Designing an antibody against SdhE

How do you grip a surface that mixes oily side chains with charges of both signs? This site on SdhE, an FAD assembly factor from Shewanella oneidensis, sets a tryptophan and a leucine among arginines, acidic residues and a stretch of loop. Covering the nonpolar parts is generally favorable, but polar groups buried along the way need new partners to replace the water they lose.

The target sequence: MELMNIARVRWACRRGMLELDVLFQPFVDNVYQDLSDEDKVLFIRLLECEDPELFAWFMGHEVCPDPELARMVVQVRGRAAP

The starting antibody Fv: VH: QVQLQESGPGLVKPSETLSLTCTVSGFSAKNGMWHWVRQAPGKGLEWLGVIDHNGETVYNTPFTSRLTISVDTSKNQFSLKLSSVTAADTAVYYCARQQSNYLAHWGQGTLVTVSS VL: EIVLTQSPDFQSVTPKEKVTITCRASQSVRSSLHWYQQKPDQSPKLLIKHISKLASGIPSRFSGSGSGTDFTLTINSLEAEDAATYYCQQNFDPPLTFGQGTKLEIK

Antibody residues carry HC for the heavy chain or LC for the light chain, and all other residues belong to SdhE. Numbering runs sequentially along each chain, without an antibody numbering scheme. The structures are computed, as are all effects on binding, and none has been tested experimentally. Each step mutates the current lead, meaning the best design so far.

1. Predicted binding strength for the LC Q27D variant seems level with the starting design. In CDR-L1, LC Gln27 hydrogen bonds to Arg8. Aspartate has the charge to suit an arginine, but it is shorter and makes no lasting contact with the target. The original hydrogen bond appears dispensable, though a new salt bridge between HC Glu56 and Arg14 may offset its loss. The starting design remains the current lead.

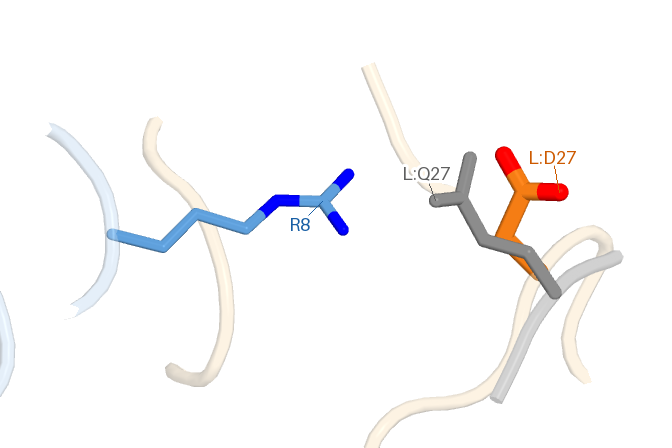
LC Q27D beside Arg8, with the old side chain in gray, the new one in orange and the target in blue. Only one of the repeated predictions is pictured each time, with dashes for its possible hydrogen bonds; some don't hold up in repeat predictions, and the text doesn't count them.

2. Against the current lead, HC V58Q is predicted to make the antibody a poorer binder. Both valine and glutamine rest against Trp11 from this CDR-H2 position. A polar amide may be a less suitable neighbor for the ring, and LC His50 also loses its hydrogen bond to Glu50. Other contacts form, however, so the cause is uncertain. The valine stays.

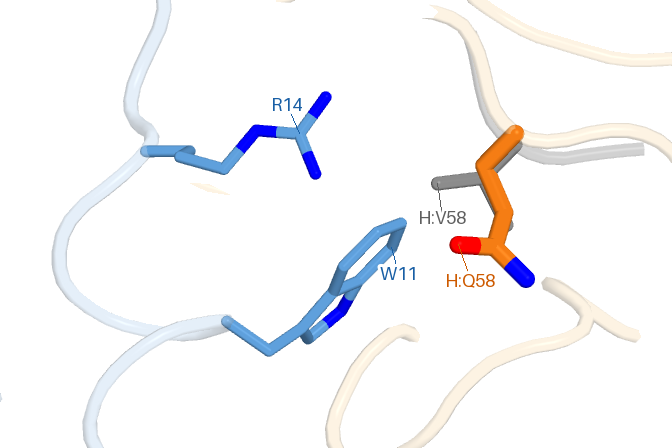
HC V58Q with target residues Trp11 and Arg14.

3. With HC V50K, the antibody is expected to bind much less tightly. HC Val50, in CDR-H2, only grazes Trp11. Lysine lies against the ring more fully, but brings its positive charge close to that of Arg14. Repulsion is the likely problem, and contacts with Arg15, Leu18 and Gln25 disappear elsewhere. The mutation is dropped.

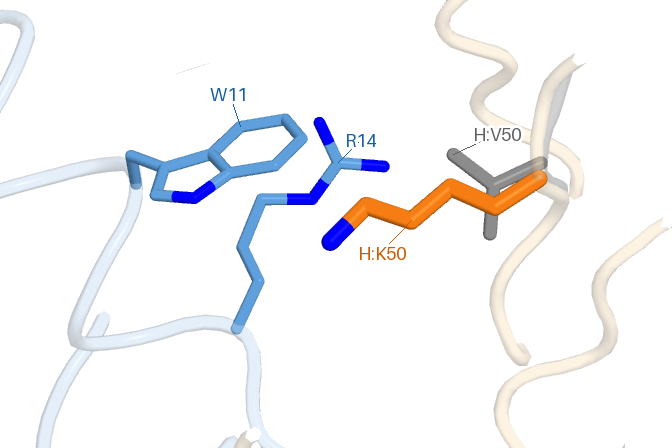
HC V50K alongside Trp11 and Arg14.

4. With HC H53A, the modeled association with SdhE seems to hold. HC His53 in CDR-H2 touches both Leu18 and Asp21, whereas alanine keeps only Leu18. The imidazole ring apparently adds little, although contacts also come and go in other loops. The current lead is unchanged.

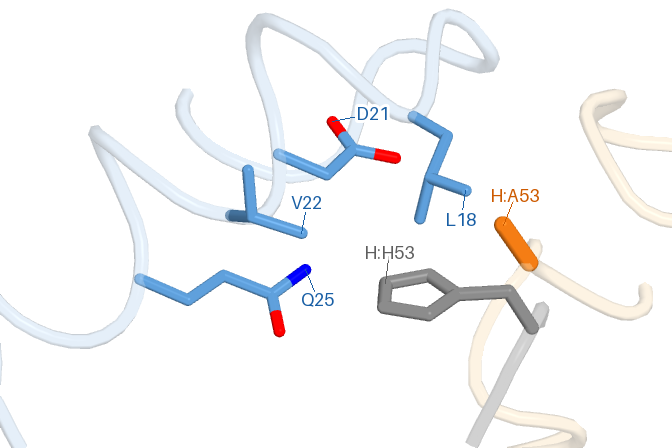
HC H53A with Leu18, Asp21, Val22 and Gln25.

5. Computed binding strength for the LC N91G variant is higher than for the current lead. In CDR-L3, LC Asn91 sits against Trp11 and hydrogen bonds to it through both side chain and backbone. Glycine retains only the backbone bond, while HC Val50 replaces HC Val58 against the tryptophan. Removing the side chain may let the bulky ring settle more comfortably between the two chains, a benefit that could outweigh the lost hydrogen bond. The mutation is carried forward.

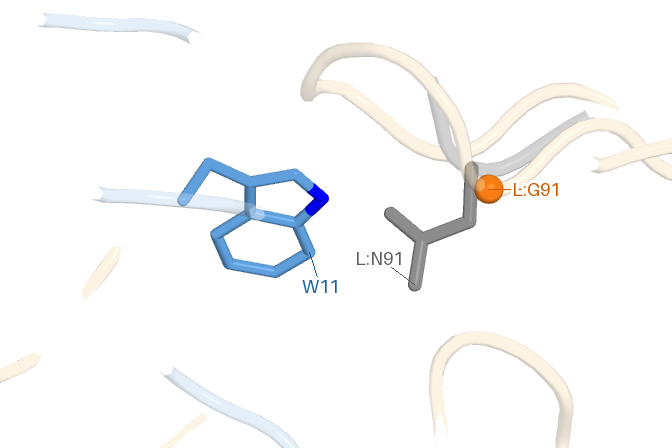
LC N91G next to Trp11.

6. HC N101H is predicted to yield a better binder than the current lead. HC Asn101 in CDR-H3 has no stable contact with SdhE. Histidine hydrogen bonds to the backbone of Trp11, Ala12 and Arg14, and nestles against Trp11, Ala12 and Arg15. Its flat, polar ring probably suits this junction of helix and loop because it can fill space while satisfying exposed backbone groups. LC His50 also regains a hydrogen bond to Glu50 that was lost in the previous step. This design becomes the current lead.

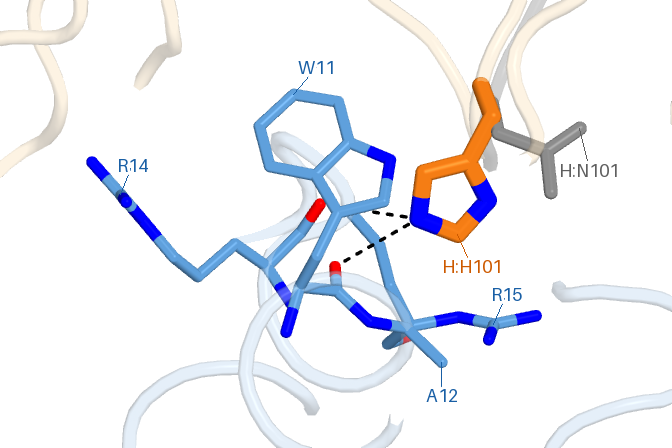
HC N101H with Trp11, Ala12, Arg14 and Arg15.

7. With HC N31K, the antibody is expected to bind about as tightly as before. Asparagine and lysine both lean on Leu18 from this CDR-H1 position. Lysine's hydrocarbon stem can presumably do the same job, while its charge finds no salt bridge. The current lead keeps its asparagine.

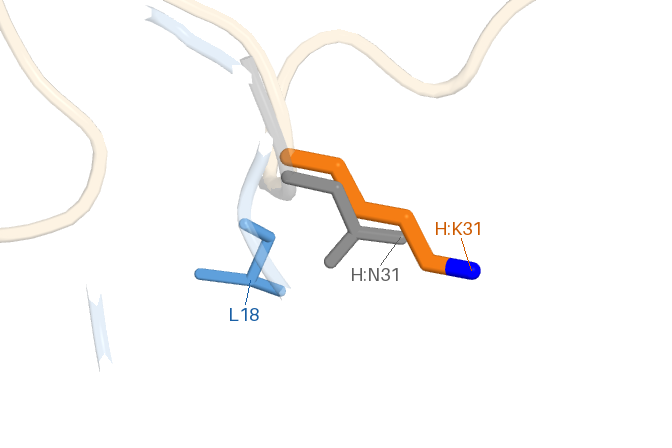
HC N31K beside Leu18.

8. With HC V58D, the predicted association seems to hold steady. In the current lead, HC Val58 merely brushes Arg14. Aspartate forms a salt bridge with that arginine, and HC Glu56 adds another. The lack of a gain may reflect the cost of stripping water from charged groups, especially around an arginine already paired with HC Asp52. The mutation is not kept.

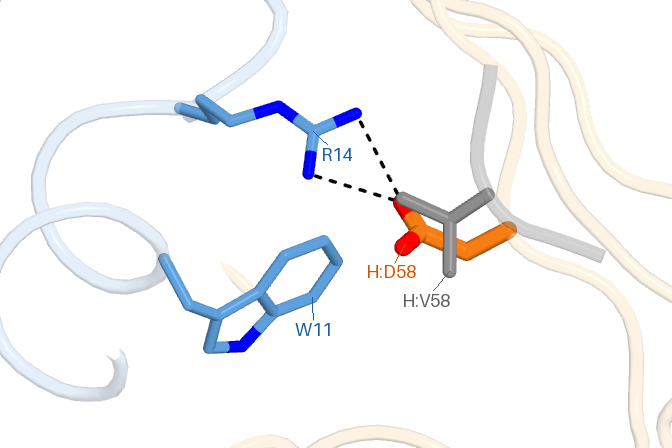
HC V58D with Trp11 and Arg14.

9. Predicted binding strength for HC V58T + HC Q98N + LC S32N + LC F92Y is lower than for the current lead. HC Thr58 gains a hydrogen bond to Arg14 and LC Tyr92 gains one to Arg8, while LC position 32 still has no stable contact. In CDR-H3, shortening HC Gln98 trades its bond to the Arg14 backbone and its packing against Arg15 for a bond to the Arg15 backbone. Nearby, HC Ser100 and HC His101 lose their bonds to Asp51 and Ala12, respectively. A disturbed CDR-H3 is a plausible cause, but no single mutation can be blamed. All four are set aside.

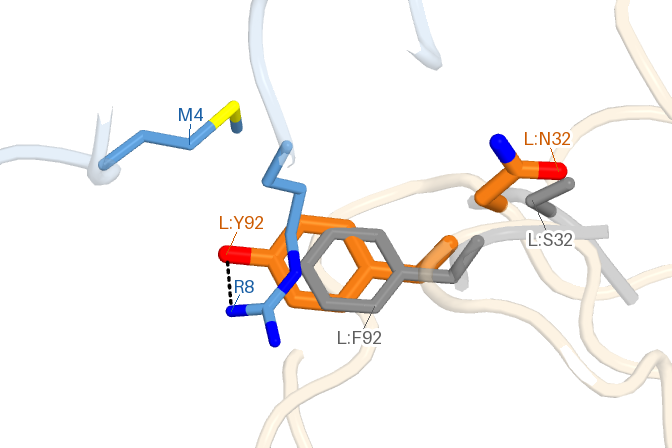
LC F92Y + LC S32N with Met4 and Arg8.

10. Against the current lead, LC P94L is predicted to leave binding essentially unchanged. Proline and leucine both offer Trp11 a nonpolar surface from CDR-L3, which may be all this position needs. Elsewhere, gains such as a salt bridge from HC Glu56 to Arg10 accompany lost CDR-H3 hydrogen bonds. The proline stays.

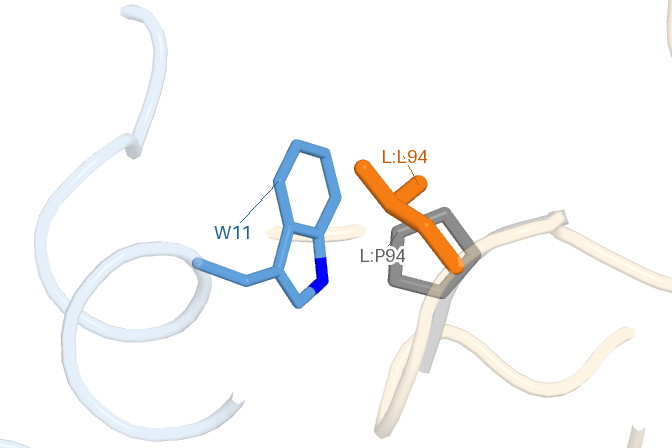
LC P94L next to Trp11.

11. With HC N31K + LC S31I + LC L54S + LC F92Y, the antibody is expected to bind more tightly. In CDR-L1, LC Ile31 reaches Glu48, where serine had no lasting contact, perhaps using the nonpolar stem of the glutamate. LC Tyr92 keeps the ring's contacts with Met4 and Arg8 and adds a hydrogen bond from its own backbone to Arg8. HC Lys31 still rests on Leu18, and LC position 54 engages the target neither before nor after. HC N31K was neutral alone, and the others are not isolated, so the credit belongs to the set. All four join the current lead.

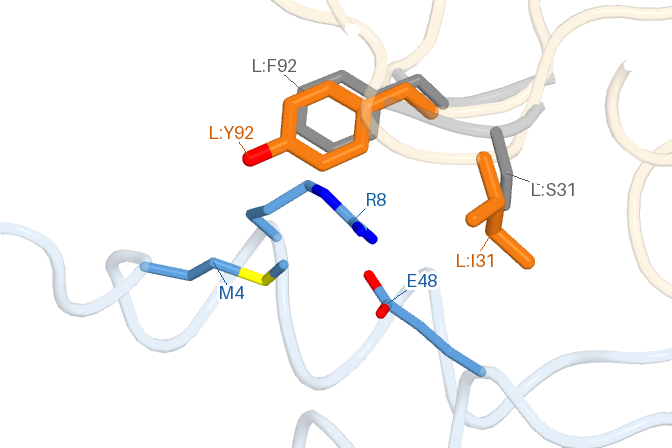
LC F92Y + LC S31I with Met4, Arg8 and Glu48.

12. With LC R30M, the modeled association appears to be maintained. LC Arg30 in CDR-L1 lies against Met4 and forms a salt bridge with Glu48. Methionine preserves the packing and gives up the charge pair, suggesting that a long side chain matters more here than a positive one. The arginine is retained.

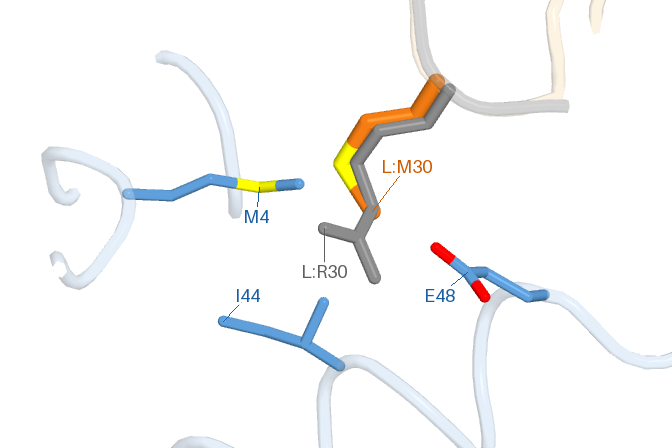
LC R30M with Met4, Ile44 and Glu48.

13. Computed binding strength for HC M33Q + HC S100A + LC H50N + LC Y92M falls below that of the current lead. HC Met33 in CDR-H1 spans Trp11, Arg14, Arg15 and Gly16. Glutamine adds hydrogen bonds to Arg14 and Asp21 but lets go of Trp11 and Arg15. LC Asn50 still bonds to Glu50 without packing against it, and LC Met92 keeps Met4 but loses Arg8. HC Ala100 preserves the backbone bond to Arg15. Thinner packing overall may explain the decline, though the individual effects cannot be separated. None is kept.

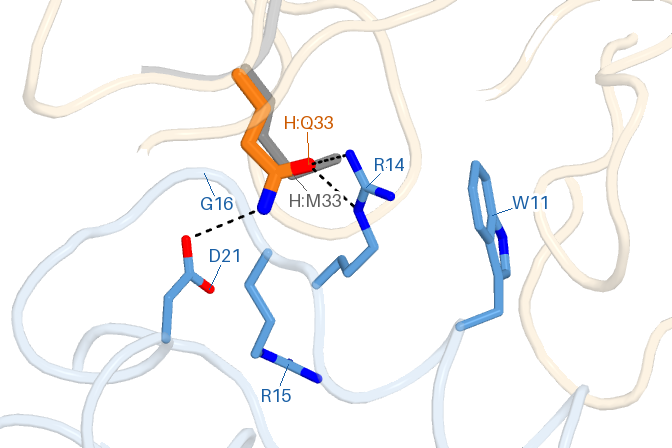
HC M33Q with Trp11, Arg14, Arg15, Gly16 and Asp21.

14. Against the current lead, HC G55L + HC E56I + LC S32N + LC Y92F is predicted to give a roughly equivalent binder. HC Glu56 bonds to Arg14 through its own backbone, whereas isoleucine hardly reaches that residue. LC Phe92 still covers Met4 and Arg8 but lacks the backbone bond to Arg8. HC position 55 and LC position 32 remain without stable contacts. Restored hydrogen bonds from HC Ser100 to Asp51 and from LC Gln27 to Arg8 may balance the losses. The current lead stands.

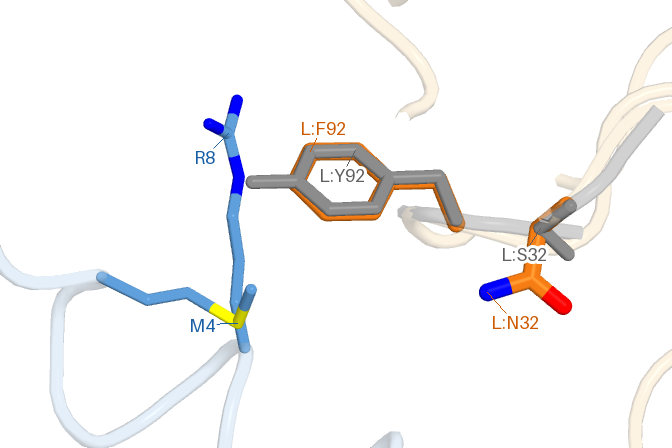
LC Y92F + LC S32N with Met4 and Arg8.

The best design is the one from step 11, which is predicted to bind far better than the start. It carries HC N31K + HC N101H + LC S31I + LC L54S + LC N91G + LC F92Y.

Its sequence: VH: QVQLQESGPGLVKPSETLSLTCTVSGFSAKKGMWHWVRQAPGKGLEWLGVIDHNGETVYNTPFTSRLTISVDTSKNQFSLKLSSVTAADTAVYYCARQQSHYLAHWGQGTLVTVSS VL: EIVLTQSPDFQSVTPKEKVTITCRASQSVRISLHWYQQKPDQSPKLLIKHISKSASGIPSRFSGSGSGTDFTLTINSLEAEDAATYYCQQGYDPPLTFGQGTKLEIK

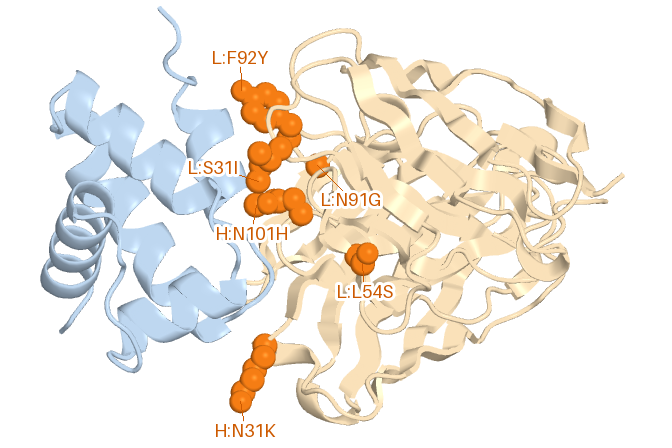
The final complex, with SdhE in pale blue, the antibody in pale orange and the side chains that differ from the start as orange spheres.

So what does SdhE want from a binder? The predictions favor a close, uncrowded fit around Trp11 and the loop from Arg14 to Gly16. The clearest preferences are for glycine at LC 91, which seems to make room, and histidine at HC 101, which reaches the target backbone. HC Met33, HC Val50, LC Pro94 and LC Leu96 give the tryptophan nonpolar neighbors, while HC Asp52 pairs with Arg14, and HC Gln98 and HC Ser100 bond to the loop's backbone.

Around that core, the favored design places an aromatic ring at LC 92 against Met4 and Arg8, a long side chain at LC 30 against Met4, LC Ile31 against Glu48 and LC His50 against Glu50, though most of this evidence comes from combined mutations. The positions facing Leu18 tolerate the changes tried. Above all, the predictions argue against a positive charge at HC 50, close to Arg14. They also disfavor glutamine at HC 58 and give little reason to chase extra salt bridges or to trade packing for hydrogen bonds.